Substitutions in a minibinder against a response regulatory domain-containing protein

The target is a response regulatory domain-containing protein from Bacteria candidate phyla.

Target sequence: MKHILLVDDEPELLQMLSSHFADRYTIDTATSSAAAVARFIQRRPDVVFLDVNMPGTSGVHVLKLFQEADPRVPVIMVTANSEIRIADECLKSGAFGWVPKPPRLVYMDHMAAMAMDQRRK

Starting binder sequence: MNEKERKEYLFFKNQFNIFLRYYEKEEVIEIFEELLEKELEQLRKTEGYSDEDLYYVREGFKRFIEEAKQ

Predicted starting complex, target first:
């Protein structure tokens, strides 16, 4: 079963997303950059959903940490509308894609599947 | 186009451009057309989405997909 890491400082959002993905994937969650890095090292995910901004750090910084640890793990940024410019910067820095808040679950599902199937190209 | 319709149009445009990084345009059009009704069904189950909101999802999609096919 493929493994997803969900990184966001909003516990209710993590709970909803975990519930959505749980029948198809194993799930780890993190509410801080430190926890996210620890989870990533402990169990390498097949895809990461990473909040653009968390208290105390930016998603760009965390994206770079994940890329340094394993550049083959696709990272999908999760953005509020006010943060779309930062999400575009993350694409230029190597993020796989981005999805908005509030989540559009059908498009998130397809984005995750695309990211896991990087060899179609 | 009103603010709600424009918001949905931009959602589809932005997501479509991400999918284009990985697939051909014609394939992305097919994917998006298949996903629309699934998305509307999911949004109907989501608290906070009214019938008016779903109308604008459909109208924003319609506007965007017609442009993409040209």
């Amino acid at each position: 079963m493929k493994h997803i890491l969900l990184v966001d400082d909003e516990p209710e959002l993590l709970q909803m997303l975990s519930s959505h993905f749980a029948d198809r994937y194993t799930i780890d969650t993190a509410t801080s950059s430190a926890a996210a890095v620890a989870r990533f090292i402990q169990r390498r995910p097949d895809v990461v959903f990473l909040d653009v901004n968390m208290p105390g750090t930016s998603g760009v910084h965390v994206l770079k940490l994940f890329q340094e640890a394993d550049p083959r793990v696709p990272v999908i940024m999760v953005t509020a509308n006010s943060e779309i410019r930062i999400a575009d910067e993350c694409l230029k820095s190597g993020a796989f894609g981005w999805v908005p808040k509030p989540p559009r679950l059908v498009y998130m599902d397809h984005m995750a599947a695309m990211a896991m199937d990087q060899r179609r190209k | 186009m009103n603010e709600k319709e424009r918001k949905e149009y931009l959602f589809f445009k932005n997501q479509f451009n991400i999918f284009l990084r990985y697939y051909e345009k014609e394939e992305v059009i097919e994917i998006f057309e298949e996903l629309l009704e699934k998305e509307l069904e999911q949004l109907r189950k989501t608290e906070g989405y009214s019938d008016e909101d779903l109308y604008y999802v459909r109208e924003g999609f319609k506007r965007f997909i017609e442009e993409a096919k040209q």

All structures and binding outcomes here are computed predictions, not experimental measurements.

Round 1. The binder with Y22D is predicted to fall far short of the running best, which is the starting design. In the binder's first helix, Y22 lies against target F96 and hydrogen-bonds to its backbone. Aspartate trades both interactions for a salt bridge with target K121, and contacts shift elsewhere. The new charge pair appears to be a poor replacement for the ring and its hydroxyl.

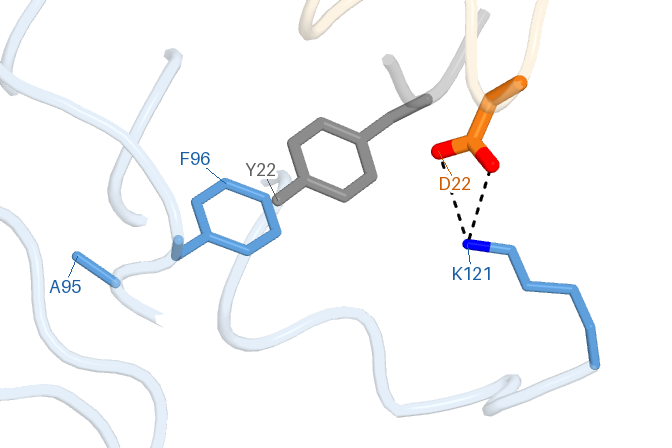
Y22D beside target A95, F96 and K121, with the old side chain in gray, the new one in orange and target residues in blue. Throughout, dashed lines are the polar contacts of just the one model drawn; the text goes by what most predictions agree on, which may be fewer bonds.

Round 2. Once L35R is made, the binder is expected to grip the target far more loosely than the running best does. L35, in the binder's second helix, nestles against target V106, Y107 and H110. The arginine variant cannot be placed reliably, perhaps because this largely nonpolar patch has no room for a long, charged side chain.

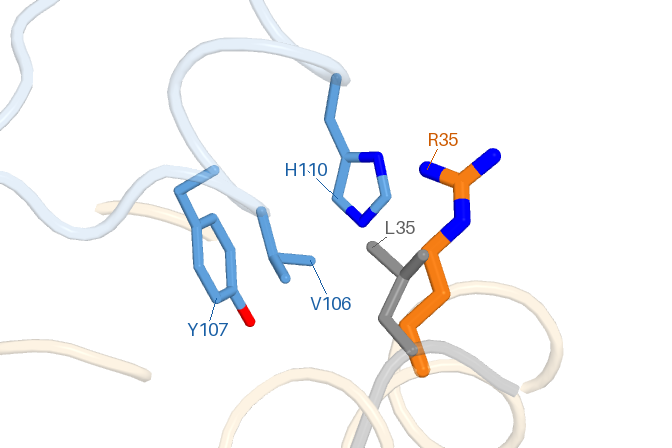
L35R with target V106, Y107 and H110.

Round 3. The Q15V form is predicted to perform much worse than the running best. Binder Q15, in the first helix, hydrogen-bonds to the backbone of target W98, whereas valine only grazes target Y107. Valine is shorter and its side chain cannot hydrogen-bond, so the missing bond is the likely cost.

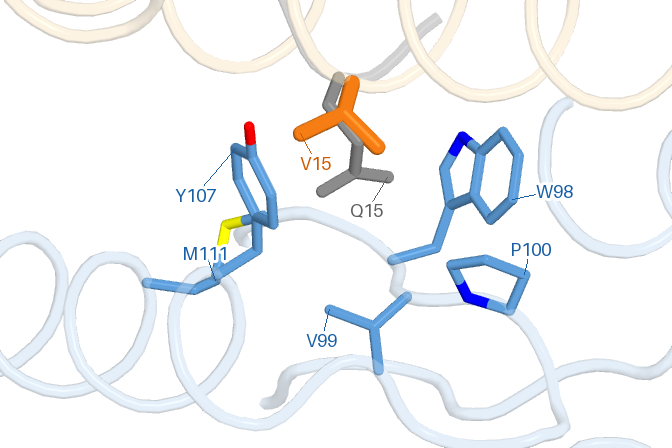
Q15V with target W98, V99, P100 and Y107.

Round 4. In the model, the I18M+L35V variant performs far worse than the running best. In the binder's first helix, M18 keeps isoleucine's contacts with target G97, W98 and M111 and adds L91. Binder V35 keeps leucine's partners, but neighboring I31 loses target H110. The smaller valine may loosen the fit, though either substitution could be responsible.

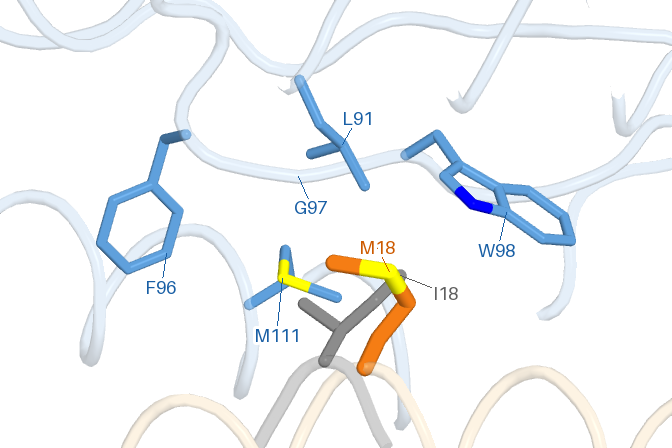
I18M with target L91, G97, W98 and M111.

Round 5. Computationally, the binder carrying N14E+L35Q binds very unfavorably compared with the running best. Binder position 14, in the first helix, touches target W98 before and after. Binder Q35 still meets target V106 and H110, gaining a hydrogen bond to the latter, but loses Y107. A polar amide may suit this patch less than leucine does, although the new charge at 14 could also matter.

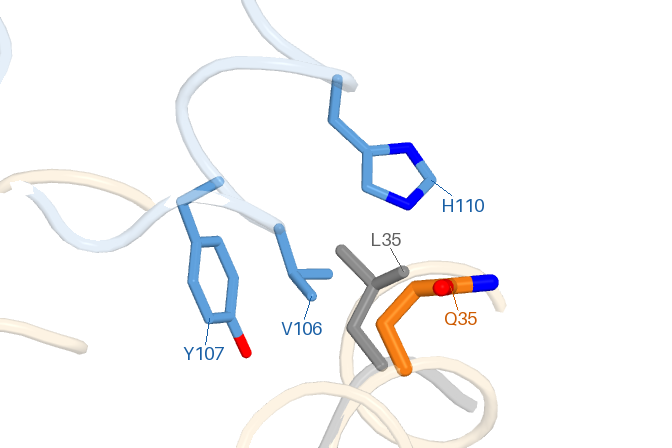
L35Q with target V106, Y107 and H110.

Round 6. The binder with Y22K+V57A underperforms the running best by a wide predicted margin. Lysine lies along target F96 and M114 but lacks tyrosine's hydrogen bond to the F96 backbone. In the binder's third helix, A57 gives up valine's faint contact with target R104. Both replacements of Y22 lose the same bond, which suggests that it matters, though V57A may contribute here.

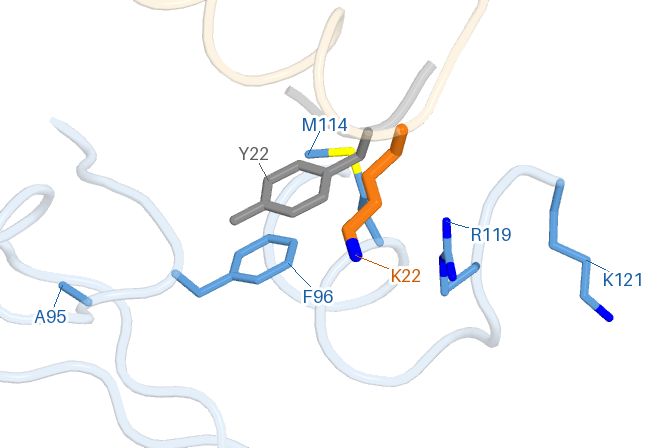
Y22K with target A95, F96 and M114.

Round 7. With F12I+E39A in place, the binder's modelled grip is much looser than that of the running best. Binder F12, in the first helix, rests against target Y107, which isoleucine scarcely reaches. In the second helix, E39 contacts target R104, V106 and Y107 and forms a salt bridge with R104. Alanine loses the bridge and only brushes the other two. Both substitutions thin the cover around Y107, and their effects cannot be separated.

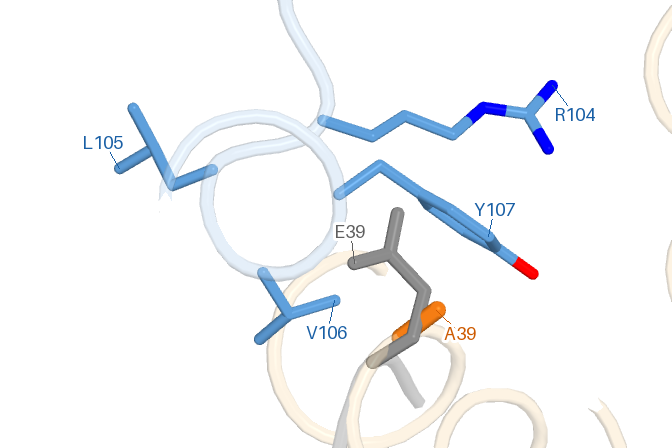
E39A with target R104, V106 and Y107.

Round 8. Against the target, the E39W form is predicted to perform far worse than the running best. Tryptophan puts a bulky, neutral ring where glutamate pairs with target R104. No dependable binding arrangement emerges, so lost charge and crowding are only plausible explanations.

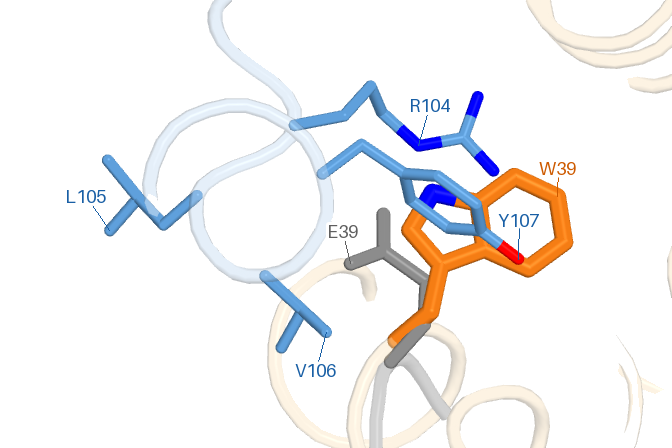
E39W laid onto the earlier design's pose, with target R104, V106 and Y107.

Round 9. The R21Y variant is computed to perform on par with the running best. Binder R21, in the first helix, only skims target L91, A95 and F96, and tyrosine makes no lasting contact. The position seems to contribute little with either side chain, and the substitution is not kept.

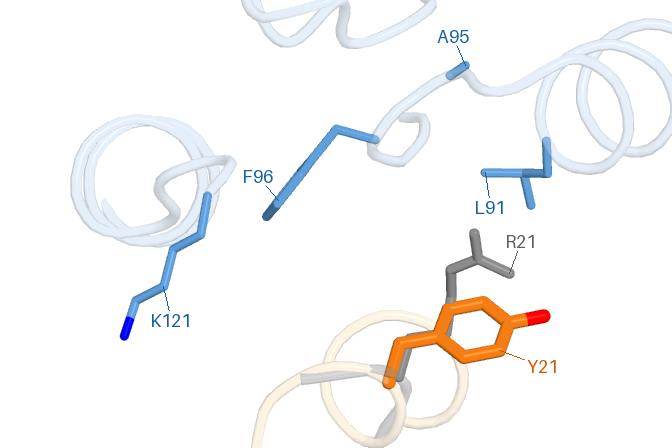
R21Y with target L91, A95 and F96.

Round 10. Computationally, the binder carrying F11Q+F12M binds much less favorably than the running best. Binder F11 sits against target P100, R104 and Y107, and its neighbor F12 also meets Y107. Without the two rings, the binder's placement becomes uncertain. Aromatic packing here probably helps seat the first helix, but the share of each ring is unknown.

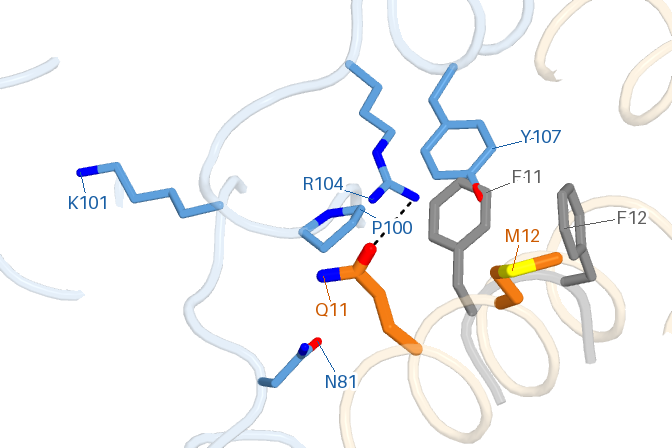
F11Q+F12M with target P100, R104 and Y107.

Round 11. The binder with K38Y is predicted to underperform the running best badly. Binder K38, in the second helix, leans on target V106, and tyrosine does the same. The contacts do not explain the drop.

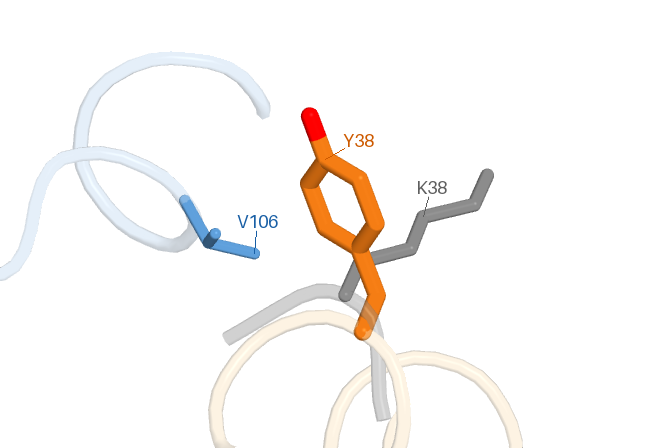
K38Y with target V106.

Round 12. Once Y23E+E47Q is made, the binder is expected to grip the target more tightly than the running best does. Y23, in a binder loop, rests on target M114, while glutamate only brushes M114 and Q118. In the binder's second helix, E47 has no stable partner, but glutamine hydrogen-bonds to the backbone of target P103. Its amide can donate a bond that a carboxylate cannot, a plausible source of the gain, although neither substitution is tested alone. Both are carried forward.

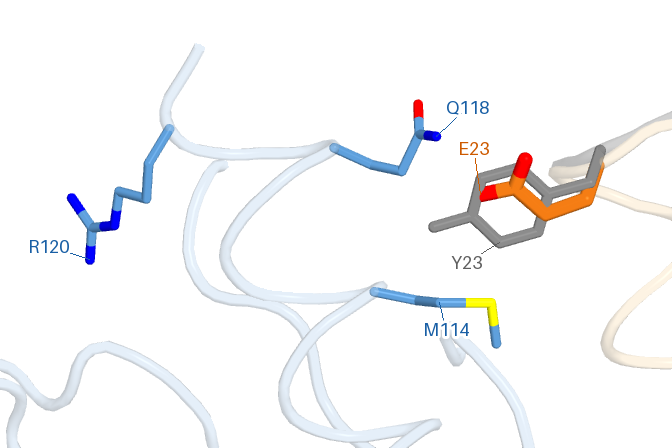
Y23E with target M114, Q118 and R120.

Round 13. The E39W form of the new running best is predicted to perform far worse than its parent. This time the contacts can be read: tryptophan touches target V106 and Y107 but loses glutamate's salt bridge to R104 and its hydrogen bond to the V106 backbone. Nearby packing also rearranges, with binder F12 leaving target Y107 and binder L35 leaving target V106. Bulk appears to be no substitute for charge.

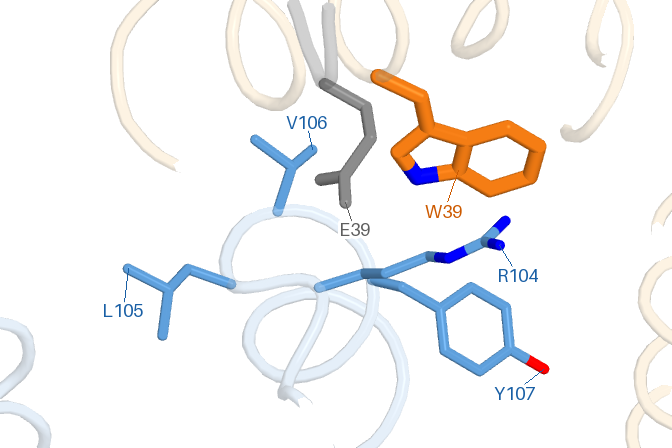
E39W with target R104, L105, V106 and Y107.

Round 14. In the model, the E39D variant performs better than the running best. Aspartate keeps the salt bridge with target R104 and the contact with Y107. It gives up glutamate's interactions with target V106, including the backbone hydrogen bond, and binder L35 loses target H110. Fewer contacts need not mean a poorer design: the shorter, less flexible acid may hold the charge pair more favorably. E39D joins the running best.

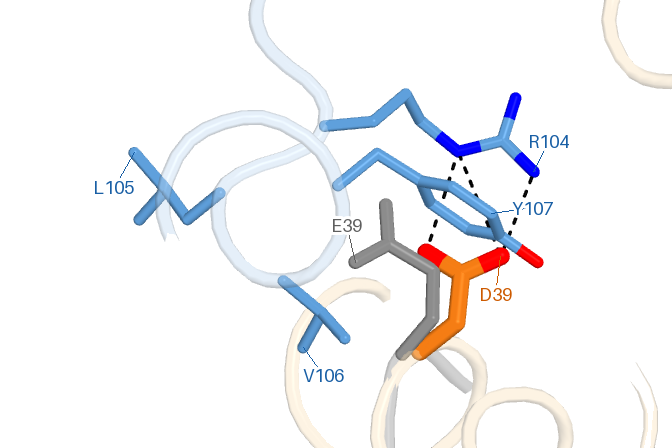
E39D with target R104, V106 and Y107.

Round 15. Computationally, the binder carrying I18V+L35P binds far less favorably than the running best. Binder I18 contacts target W98 and M111, and binder L35 contacts target V106 and Y107, but the variant yields no trustworthy complex. Proline lacks the backbone NH that a helix relies on and may distort the second helix, while the shorter V18 could add to the loss.

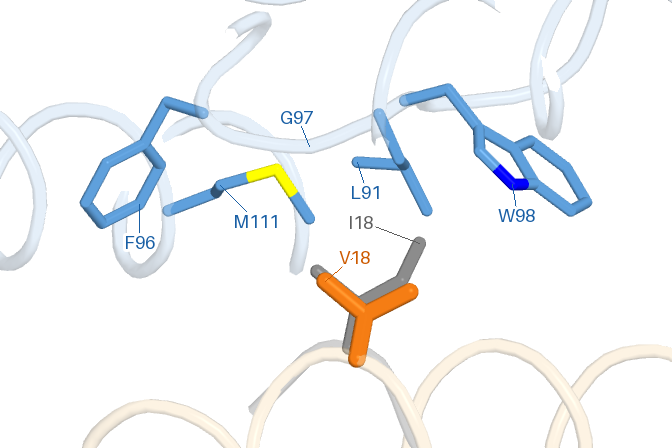
I18V laid onto the earlier design's pose, with target G97, W98 and M111.

Round 16. The binder with F19Y+D39N is predicted to underperform the running best. In the binder's first helix, Y19 retains phenylalanine's contacts with target H110, M111 and M114 and adds a hydrogen bond to the Y107 backbone. Binder N39 still touches target Y107 but loses the salt bridge with R104. Asparagine is about the size of aspartate, so the result again points toward charge, though burying the new hydroxyl may also carry a cost.

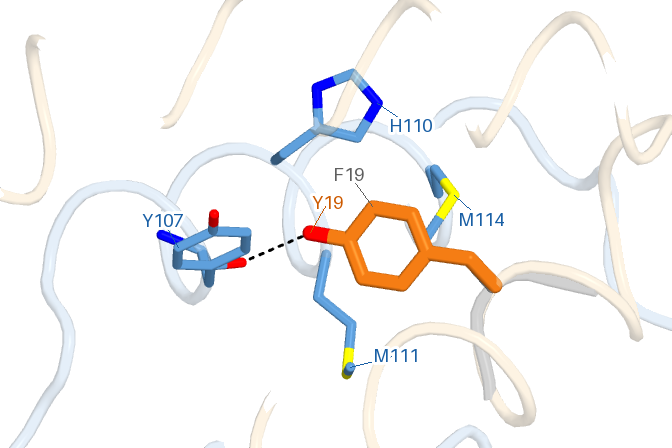
F19Y with target Y107, H110, M111 and M114.

Round 17. Once Q42D+Q47M is made, the binder is expected to hold the target far more loosely than the running best does. In the binder's second helix, Q42 lies against target L105 and V106, and Q47 bonds to the backbone of target P103. The variant's position on the target is unresolved. Aspartate would bring charge to a nonpolar spot and methionine cannot donate the hydrogen bond, so either could be at fault.

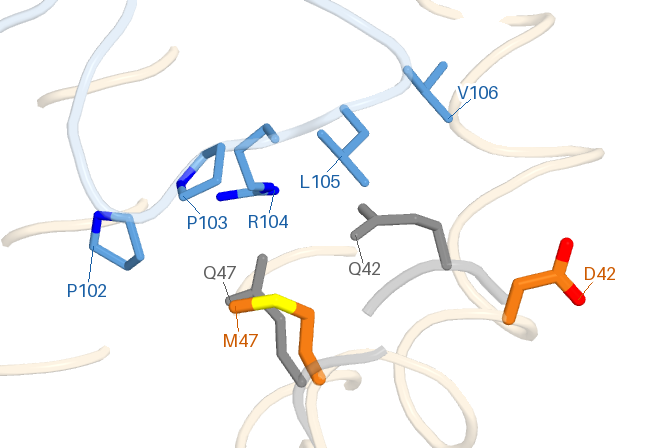
Q42D+Q47M laid onto the earlier design's pose, with target P103, L105 and V106.

The best design overall carries Y23E+E39D+E47Q and is predicted to bind far better than the starting design.

Final binder sequence: MNEKERKEYLFFKNQFNIFLRYEEKEEVIEIFEELLEKDLEQLRKTQGYSDEDLYYVREGFKRFIEEAKQ

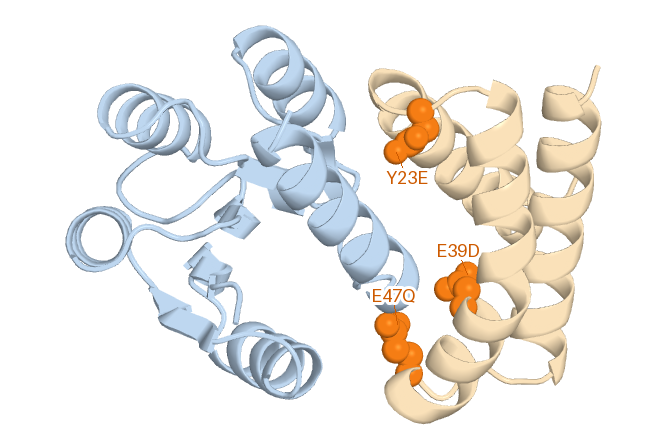
The final complex, with the target in pale blue, the binder in pale orange and the side chains that differ from the start as orange spheres.

The predictions favor two binder helices that cover a largely nonpolar surface and fasten it with a few well-placed polar groups. On the first helix, they favor aromatic F11 and F12 around target Y107, hydrophobic I18 against target W98 and M111, and F19 against target H110, M111 and M114. Binder Q15 and Y22 supply hydrogen bonds to the backbone of target W98 and F96, respectively. Binder position 21 tolerates tyrosine, and position 23 can lose its ring, at least alongside E47Q.

On the second helix, the predictions favor leucine at 35 against target V106 and Y107, and lysine over tyrosine at 38. Position 39 does best with an acid, preferably aspartate, facing target R104, which also pairs with binder E8. The best design has glutamines at 42 and 47, the latter reaching the backbone of target P103. The changes to avoid are those seen in the poorer variants: removing the charge at 39, dropping the backbone bonds made by 15 and 22, stripping the rings at 11 and 12, or putting a charged, polar, smaller or helix-breaking residue at 35.